Designing a nanobody against a Kistimonas cupin

The target is a cupin domain-containing protein from Kistimonas, possibly one domain of it: MNYKVTIEKNTRIPYTDLLAFADNGIASSTLLKTDTAEVCVMTLDEGEEISEHAVPKEVLIQVFEGRIAFTIDGEILDIRPGEIVRMAPQAPHSLRALEPSRMMLSLLSV

The starting nanobody, numbered sequentially like the target: QVQLQESGGGLVQAGGSLRLSCAASGRTDSILYVAWFRQTPGKEREFVAAIFLDVGITLYADSVKGRLTISRGNAKNTVSLQMNVLKPDDTAVYYCAAKLYDSSPGDYYWGQGTQVTVSS

Structure prediction before any mutation:
């Protein structure tokens, strides 16, 4: 079993403590990984982008801070704190931070 | 409640340039972003570029990166699409579209379109 956890159990953790912003860049950190699931947090400075790609998993994205323009199947979604987006397996997608942003990604297999 | 007027389309030889303009009127203070789409006969409308008016951040389809540039115009209510190194494959009707921040997902206000024709 492939199992990794980097977040302390039974502890209230402010989302701002999960991962610091990279200097003019993108950072990510795995919070939890199993054979069927990966949960990570990312920070993106304003204007940073993740190019179009697809993954063979269900994906949920939760935005904690900032604003992210998420492009899925040619549709633009402006995602703000307190909002989520779900993406089906193999859906082509990209994203770009409109402000300095923090988000959590949950990638789930069957 | 928002009206959009495109201009600047026309006929140009391959390798040439055109500058499209989109002028907005009505509820312009409510516009979240302006986008350009294009459509060739028999195909679905294709995203080209967008600009978020409050922050100036731009998005581009991969097919146009490095050749097309979306920007704010001189007036607050105007957005431009500079089109360089044009190819016959860029021939299409180009539509500007406005997304309001209080709109439902997928809802745009559309212009009437302007034809761009690139000859070889």
């Amino acid at each position: 079993m492939n199992y990794k956890v980097t977040i302390e159990k039974n502890t209230r953790i402010p989302y701002t403590d999960l991962l610091a912003f990279a200097d003019n860049g993108i950072a990510s950190s795995t919070l939890l990984k199993t054979d069927t699931a990966e949960v990570c947090v990312m920070t993106l400075d304003e204007g940073e982008e993740i190019s179009e790609h697809a993954v063979p998993k269900e994906v949920l994205i939760q935005v904690f801070e900032g604003r992210i323009a998420f492009t899925i199947d040619g549709e633009i979604l402006d995602i703000r704190p307190g909002e989520i987006v779900r993406m089906a397996p193999q859906a082509p997608h990209s994203l770009r931070a409109l402000e300095p942003s923090r988000m959590m990604l949950s990638l789930l297999s069957v | 409640q928002v009206q959009l007027q495109e201009s600047g389309g026309g006929l140009v030889q391959a390798g040439g340039s055109l500058r499209l303009s989109c002028a907005a009127s009505g509820r312009t203070d409510s516009i979240l972003y302006v986008a350009w789409f294009r459509q060739t006969p028999g195909k679905e409308r294709e995203f080209v570029a967008a600009i978020f008016l409050d922050v100036g951040i731009t998005l581009y389809a991969d097919s146009v990166k490095g050749r097309l540039t979306i920007s704010r115009g001189n007036a607050k209510n105007t957005v431009s699409l500079q089109m360089n190194v044009l190819k016959p494959d860029d021939t299409a009707v180009y539509y500007c579209a406005a997304k309001l921040y209080d709109s439902s997902p997928g809802d745009y206000y559309w212009g009437q379109g302007t034809q761009v024709t690139v000859s070889s």

All structures and outcomes here are computed, so every verdict on binding is a prediction rather than a measurement.

What do L32D, D54Y and G106A do to the starting design? Prediction: they are deleterious, and the nanobody has no reliable placement. In CDR1, Leu32 lay against target Asp78, where another aspartate may be repelled. Tyrosine cannot keep the salt bridge from CDR2's Asp54 to target Arg67. Gly106 in CDR3 had no lasting contact.

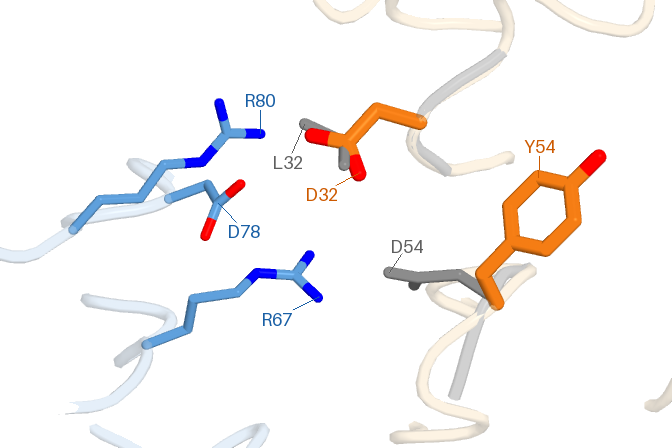
D54Y and L32D on the earlier pose near target Arg67 and Asp78, with old side chains gray, new ones orange and target residues blue. Only one of the repeated predictions is pictured each time, with dashes for its possible hydrogen bonds; the text follows the consensus of the predictions, so the two can differ.

How do Y33M, F52E and L59Y fare? Prediction: the variant comes out behind, without a settled pose. Tyr33 in CDR1 touched target Ile76. In CDR2, Phe52 covered target Ala69, Asp78 and Leu98, and Leu59 met target Ala69, Ile76 and Arg96. Glutamate probably suits this largely nonpolar patch poorly.

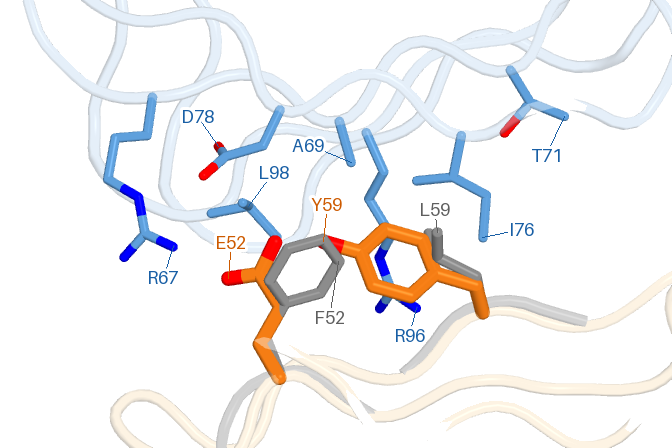
L59Y and F52E on the earlier pose, near target Ala69, Ile76 and Leu98.

What about Y33F alone? Prediction: it is beneficial and becomes the running best. Both rings rest against target Ile76, so shedding the hydroxyl may simply make a better match for that hydrophobic side chain.

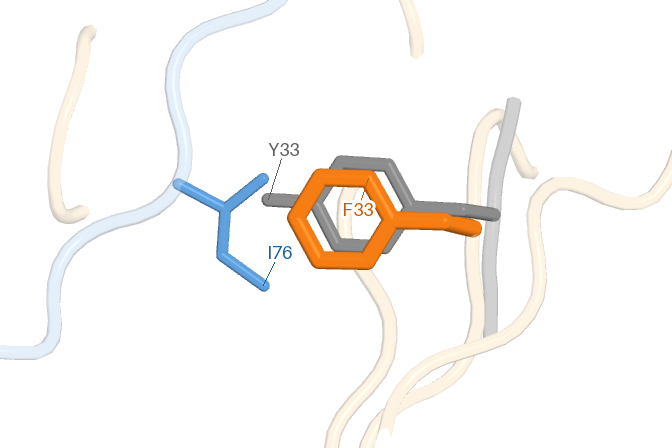
Y33F beside target Ile76.

What follows from L32N, F52W and Y101D? Prediction: the design falls far behind. Leu32 had touched target Asp78, Phe52 now reached target Ile76 as well, and Tyr101 in CDR3 had no steady partner. With no dependable model of the variant, the contacts cannot identify a cause.

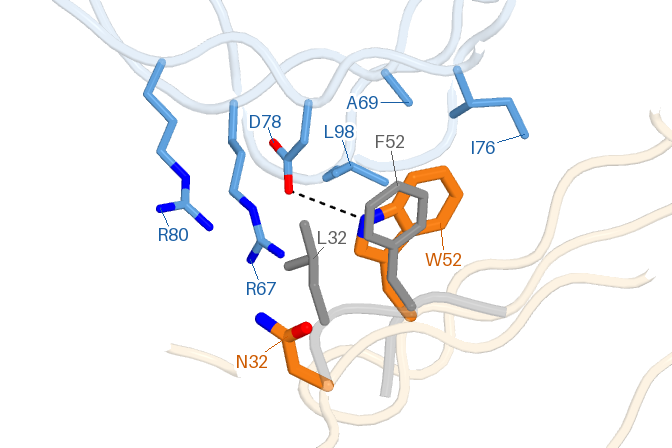
F52W and L32N near target Ile76, Asp78 and Leu98.

How does the nanobody take F33L, T58L and L59M? Prediction: the set is strongly deleterious, leaving the pose uncertain. Phe33 and Leu59 both met target Ile76, while Thr58 in CDR2 made a backbone hydrogen bond to target Arg96. The newcomers are all hydrophobic, so shape may matter more than greasiness.

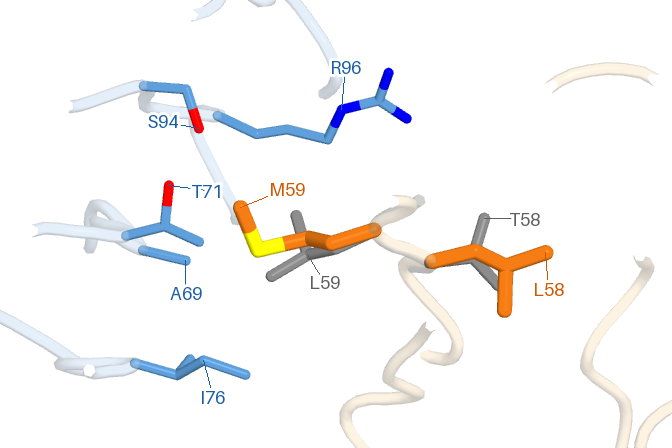
L59M and T58L near target Ile76 and Arg96.

What happens with F52E, L59A and Y108K? Prediction: this step comes out far behind and finds no clear placement. Replacing Phe52 and Leu59 plausibly strips the nonpolar cover from target Ala69 and Ile76. Tyr108 in CDR3 only grazed target Glu75 and Ile76.

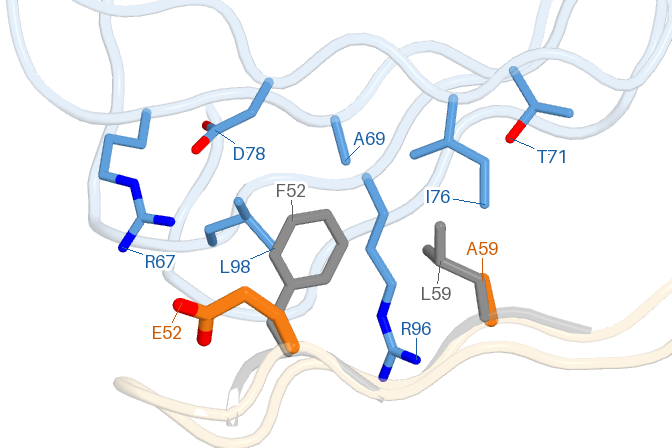
F52E and L59A on the earlier pose, near target Ala69 and Ile76.

Where do A50G, F52Y and Y108N lead? Prediction: they are highly deleterious, with no trustworthy complex. Ala50 in CDR2 and Tyr108 both brushed target Ile76 and both shrink, while the ring at 52 gains a hydroxyl. Together they may loosen the fit around that isoleucine.

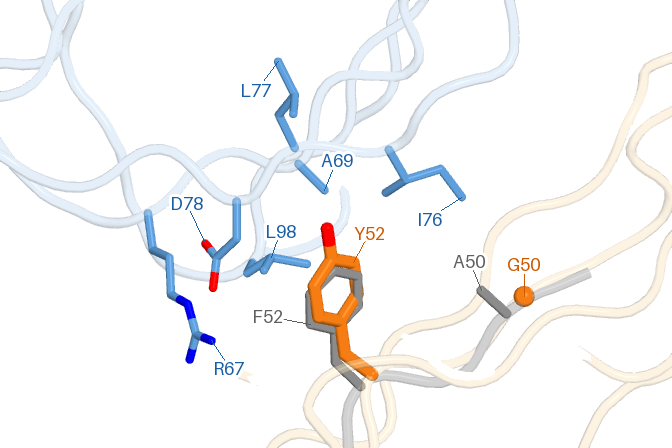
F52Y and A50G near target Ala69, Ile76 and Asp78.

What is the effect of L32N, T58S and Y101D? Prediction: the trio comes out ahead and is carried forward. Asn32 hydrogen-bonds to target Asp78, which leucine merely touched, and Asp101 forms a new salt bridge with target Arg80. Ser58 keeps the backbone bond to target Arg96. Pairing these charged residues probably helps, though no substitution is isolated, and L32N and Y101D fared badly earlier alongside F52W.

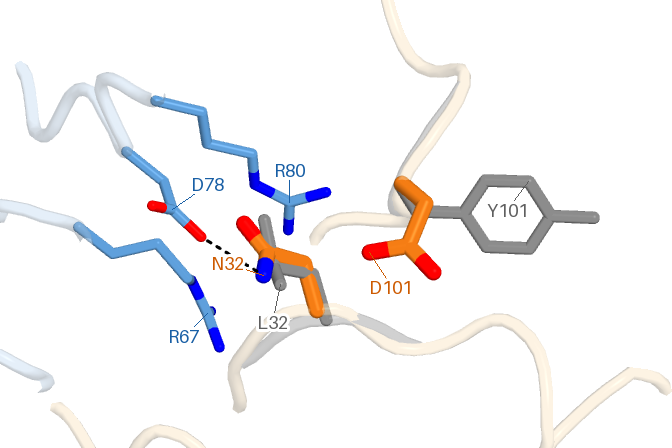
L32N and Y101D near target Arg67, Asp78 and Arg80.

How about N32R, V55I and D101W? Prediction: a large setback, with the binding mode unresolved. The step replaces both new polar partners, Asn32 for target Asp78 and Asp101 for target Arg80, and tryptophan cannot form a salt bridge. It also enlarges Val55 in CDR2, which touched target Leu98.

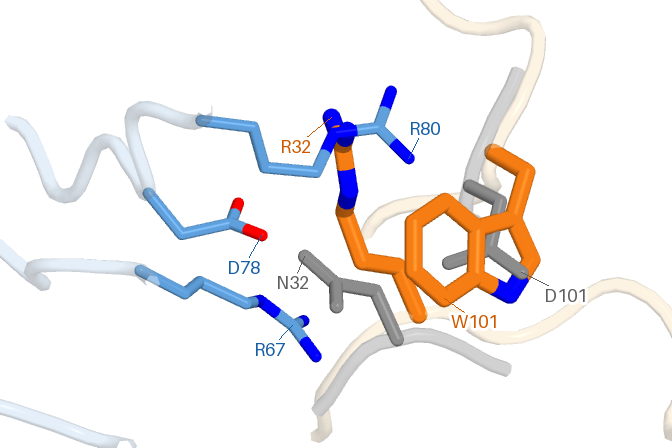
N32R and D101W near target Asp78 and Arg80.

What does F52W do by itself? Prediction: it is strongly deleterious in this design. Phe52 sat against target Ala69, Ile76, Asp78 and Leu98, and the tryptophan variant has no convincing pose. The larger ring may not be accommodated with its present neighbours.

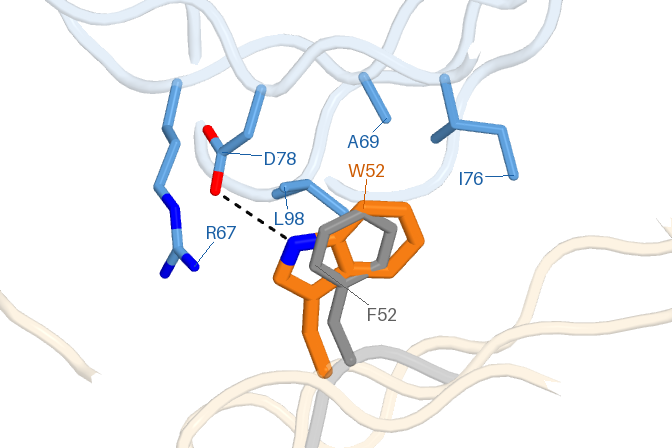
F52W near target Ala69, Ile76, Asp78 and Leu98.

What comes of F52P, S58F and L59F? Prediction: the variant trails by a wide margin and cannot be placed reliably. Proline removes the ring spanning target Ala69 and Leu98 and may distort CDR2, while two bulky rings replace the residues that met target Arg96.

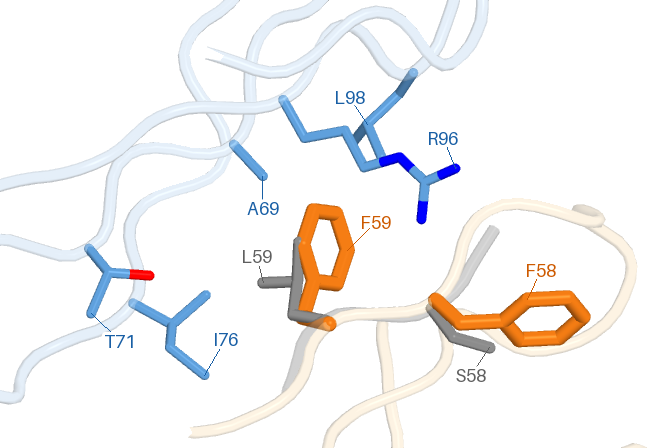
L59F and S58F on the earlier pose, near target Ile76 and Arg96.

How do F33Y, G56D and S58T compare with the running best? Prediction: they come out behind. Tyr33 still meets target Ile76, Thr58 keeps the backbone bond to target Arg96, and position 56 in CDR2 has no steady contact either way. The contacts do not explain the drop, though it agrees with the earlier preference for Phe33.

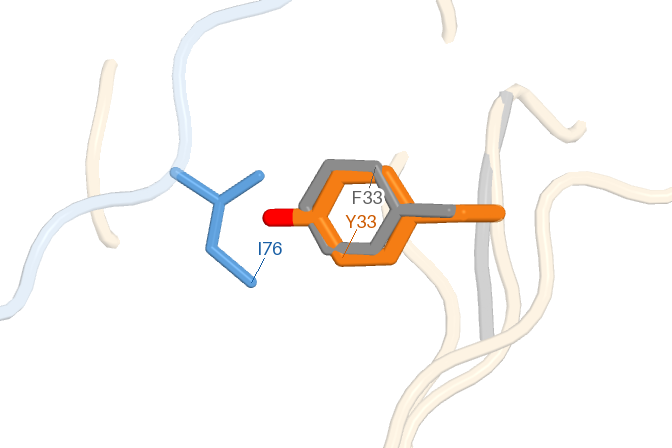
F33Y next to target Ile76.

What if CDR2 takes F52V, I57K and L59E? Prediction: the effect is severely deleterious, and no firm pose emerges. Ile57 lay against target Glu46, Arg96 and Leu98, and Leu59 against target Ala69, Ile76 and Arg96. Charging both while shrinking Phe52 probably dismantles the hydrophobic face.

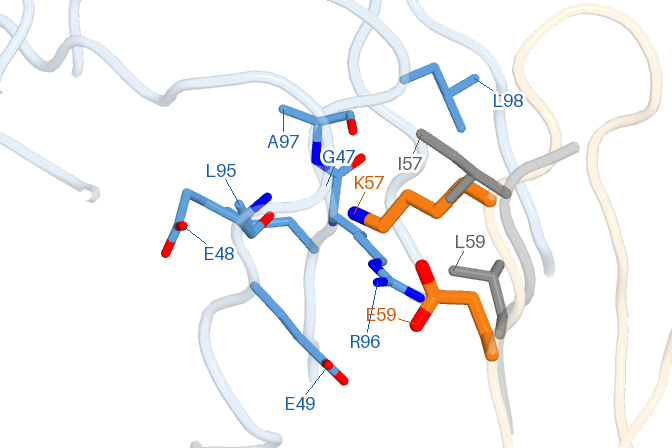
I57K and L59E on the earlier pose, near target Glu49, Arg96 and Leu98.

How does the combination S58D, L59Y and D101I perform? Prediction: it lands far behind, its placement uncertain. Isoleucine cannot keep Asp101's salt bridge to target Arg80, and changing Ser58 and Leu59 may disturb the stretch running along target Arg96.

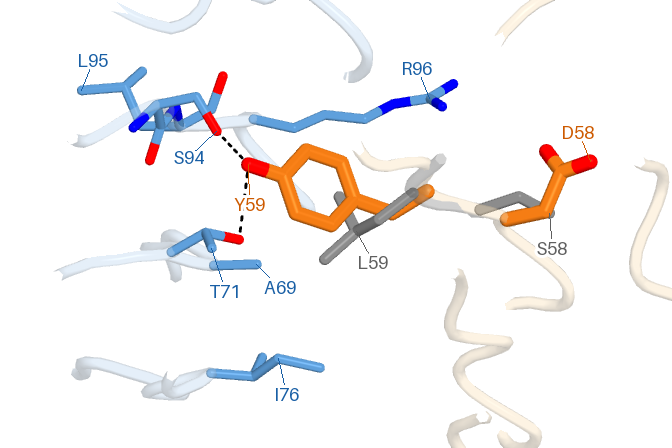
L59Y and S58D near target Ile76 and Arg96.

What does K99G in CDR3 do alone? Prediction: it is deleterious. Neither lysine nor glycine holds a target contact. Elsewhere, Asn32 gains a hydrogen bond to target Arg67, framework Phe47 meets target Thr71, and Pro105 meets target Leu77. These added contacts leave the decline unexplained.

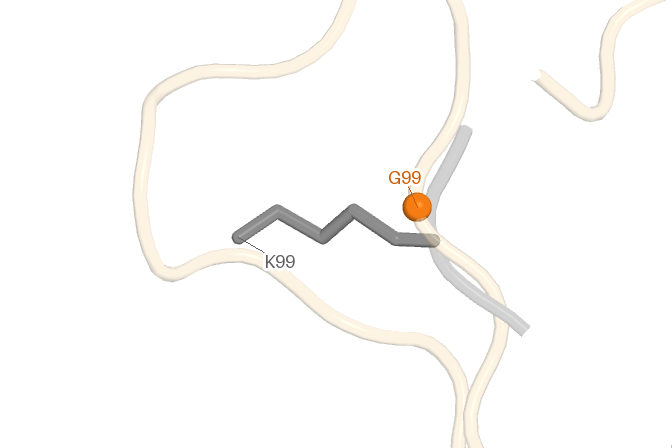
K99G, with no target residue close enough to draw.

And S58Y alone? Prediction: it puts the design far behind, with no credible pose. Ser58 bonded to target Arg96 through the backbone, as threonine did, so a large side chain may keep the chains from approaching closely enough.

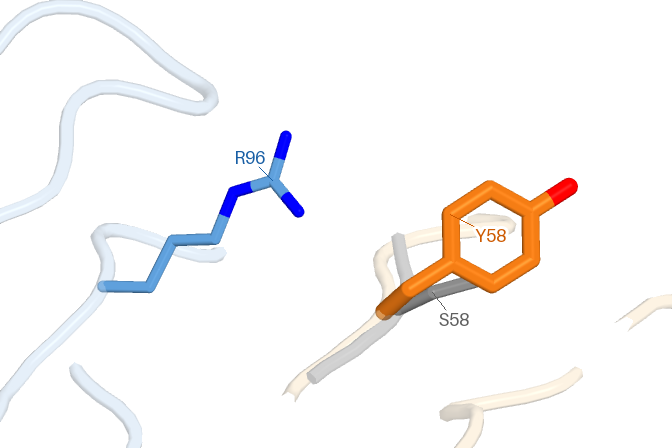
S58Y beside target Arg96.

What results from F52D, S58E and D101M? Prediction: they are strongly deleterious, and the complex is poorly defined. Aspartate replaces Phe52's ring next to target Asp78, inviting repulsion. Glutamate enlarges position 58 by target Arg96, and methionine gives up the charge that paired with target Arg80.

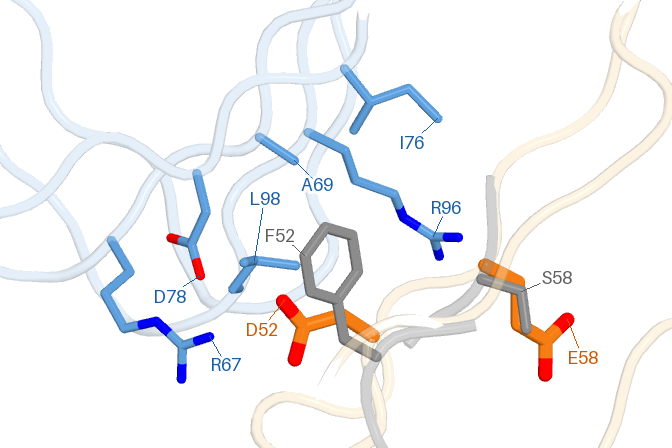
F52D and S58E on the earlier pose, near target Asp78 and Arg96.

What happens when V34M, F52W and K99G come together? Prediction: the combination is beneficial and becomes the running best. Trp52 keeps phenylalanine's contacts with target Ala69, Ile76, Asp78 and Leu98 and adds a hydrogen bond to that aspartate. Ala50 and framework Phe37 now lie against target Ile76, and Phe47 against target Thr71.

Positions 34, in CDR1, and 99 make no steady target contact before or after. Since F52W and K99G each lost ground alone, the substitutions appear to depend on one another, perhaps by reshaping the loops around the larger ring. V34M is never tested separately.

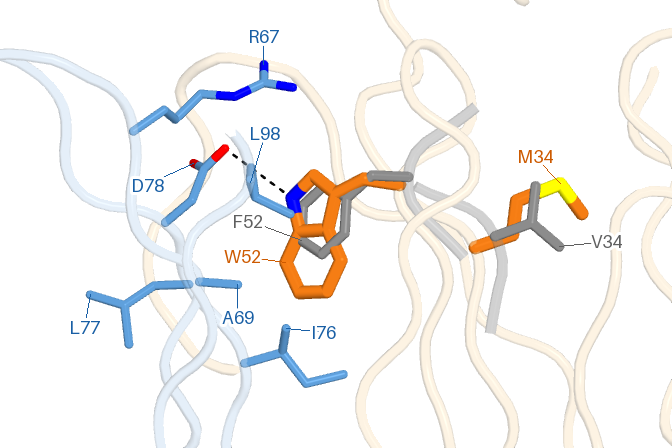
F52W and V34M near target Ala69, Ile76, Asp78 and Leu98.

What do L59V, D101F and G106D bring? Prediction: the variant comes out far behind. Val59 keeps target Arg96 but loses leucine's contacts with target Ala69 and Phe70. Phe101 only leans on target Arg80 in place of a salt bridge, and Asp106 loses glycine's backbone hydrogen bond to target Glu75.

Elsewhere, Ala50 leaves target Ile76, Val55 leaves target Leu98, and Tyr108 loses its hydrogen bond to target Glu75. New contacts from framework Phe47 and Asp62 to target Gly74 and Glu52, respectively, apparently do not compensate.

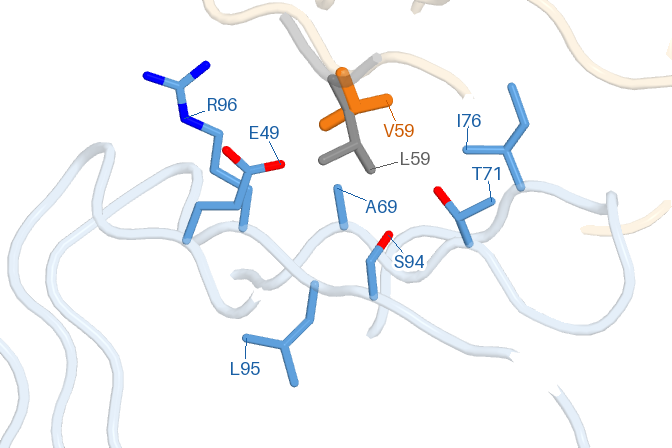
L59V near target Ala69, Ile76 and Arg96.

The best design overall carries L32N, Y33F, V34M, F52W, T58S, K99G and Y101D. It is predicted to be far better than the start, with moderate confidence in its modelled interface.

Its sequence is: QVQLQESGGGLVQAGGSLRLSCAASGRTDSINFMAWFRQTPGKEREFVAAIWLDVGISLYADSVKGRLTISRGNAKNTVSLQMNVLKPDDTAVYYCAAGLDDSSPGDYYWGQGTQVTVSS

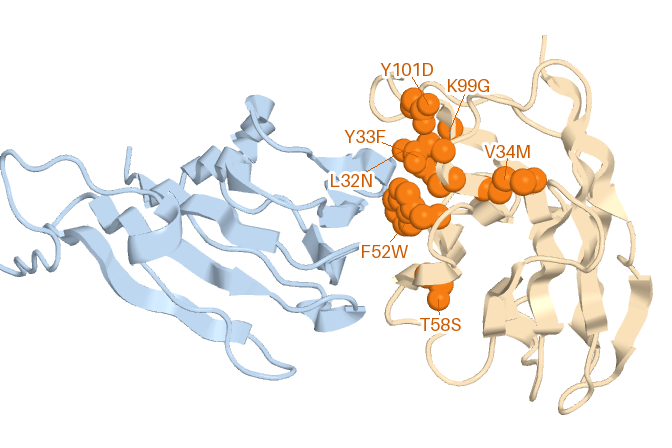
The final complex, with the target pale blue, the nanobody pale orange and side chains that differ from the start as orange spheres.

For this target, the predictions favor a close hydrophobic fit over its Ala69, Ile76 and Leu98. The binder's Phe33, Phe37, Phe47 and Ala50 gather around target Ile76, while Val55 and Ile57 cover target Leu98. Position 52 does best with an aromatic ring: phenylalanine, or tryptophan when accompanied by Met34 and Gly99. Leucine looks preferable at 59, though it was only ever changed alongside other positions. Position 58 favors a small side chain, with its backbone bonded to target Arg96.

Around that core, the predictions favor matched polar partners. Asn32 hydrogen-bonds to target Asp78, and Asp54, Asp101 and framework Lys65 form salt bridges with target Arg67, Arg80 and Glu49, respectively. Gly106, through its backbone, and Tyr108 bond to target Glu75.

The predictions argue against bulk at 58 and a hydroxyl on the ring at 33. Less directly, since these changes came in groups, they discourage charges at 52, 57 and 59, acids facing target Asp78, and giving up the salt bridges to the target's arginines.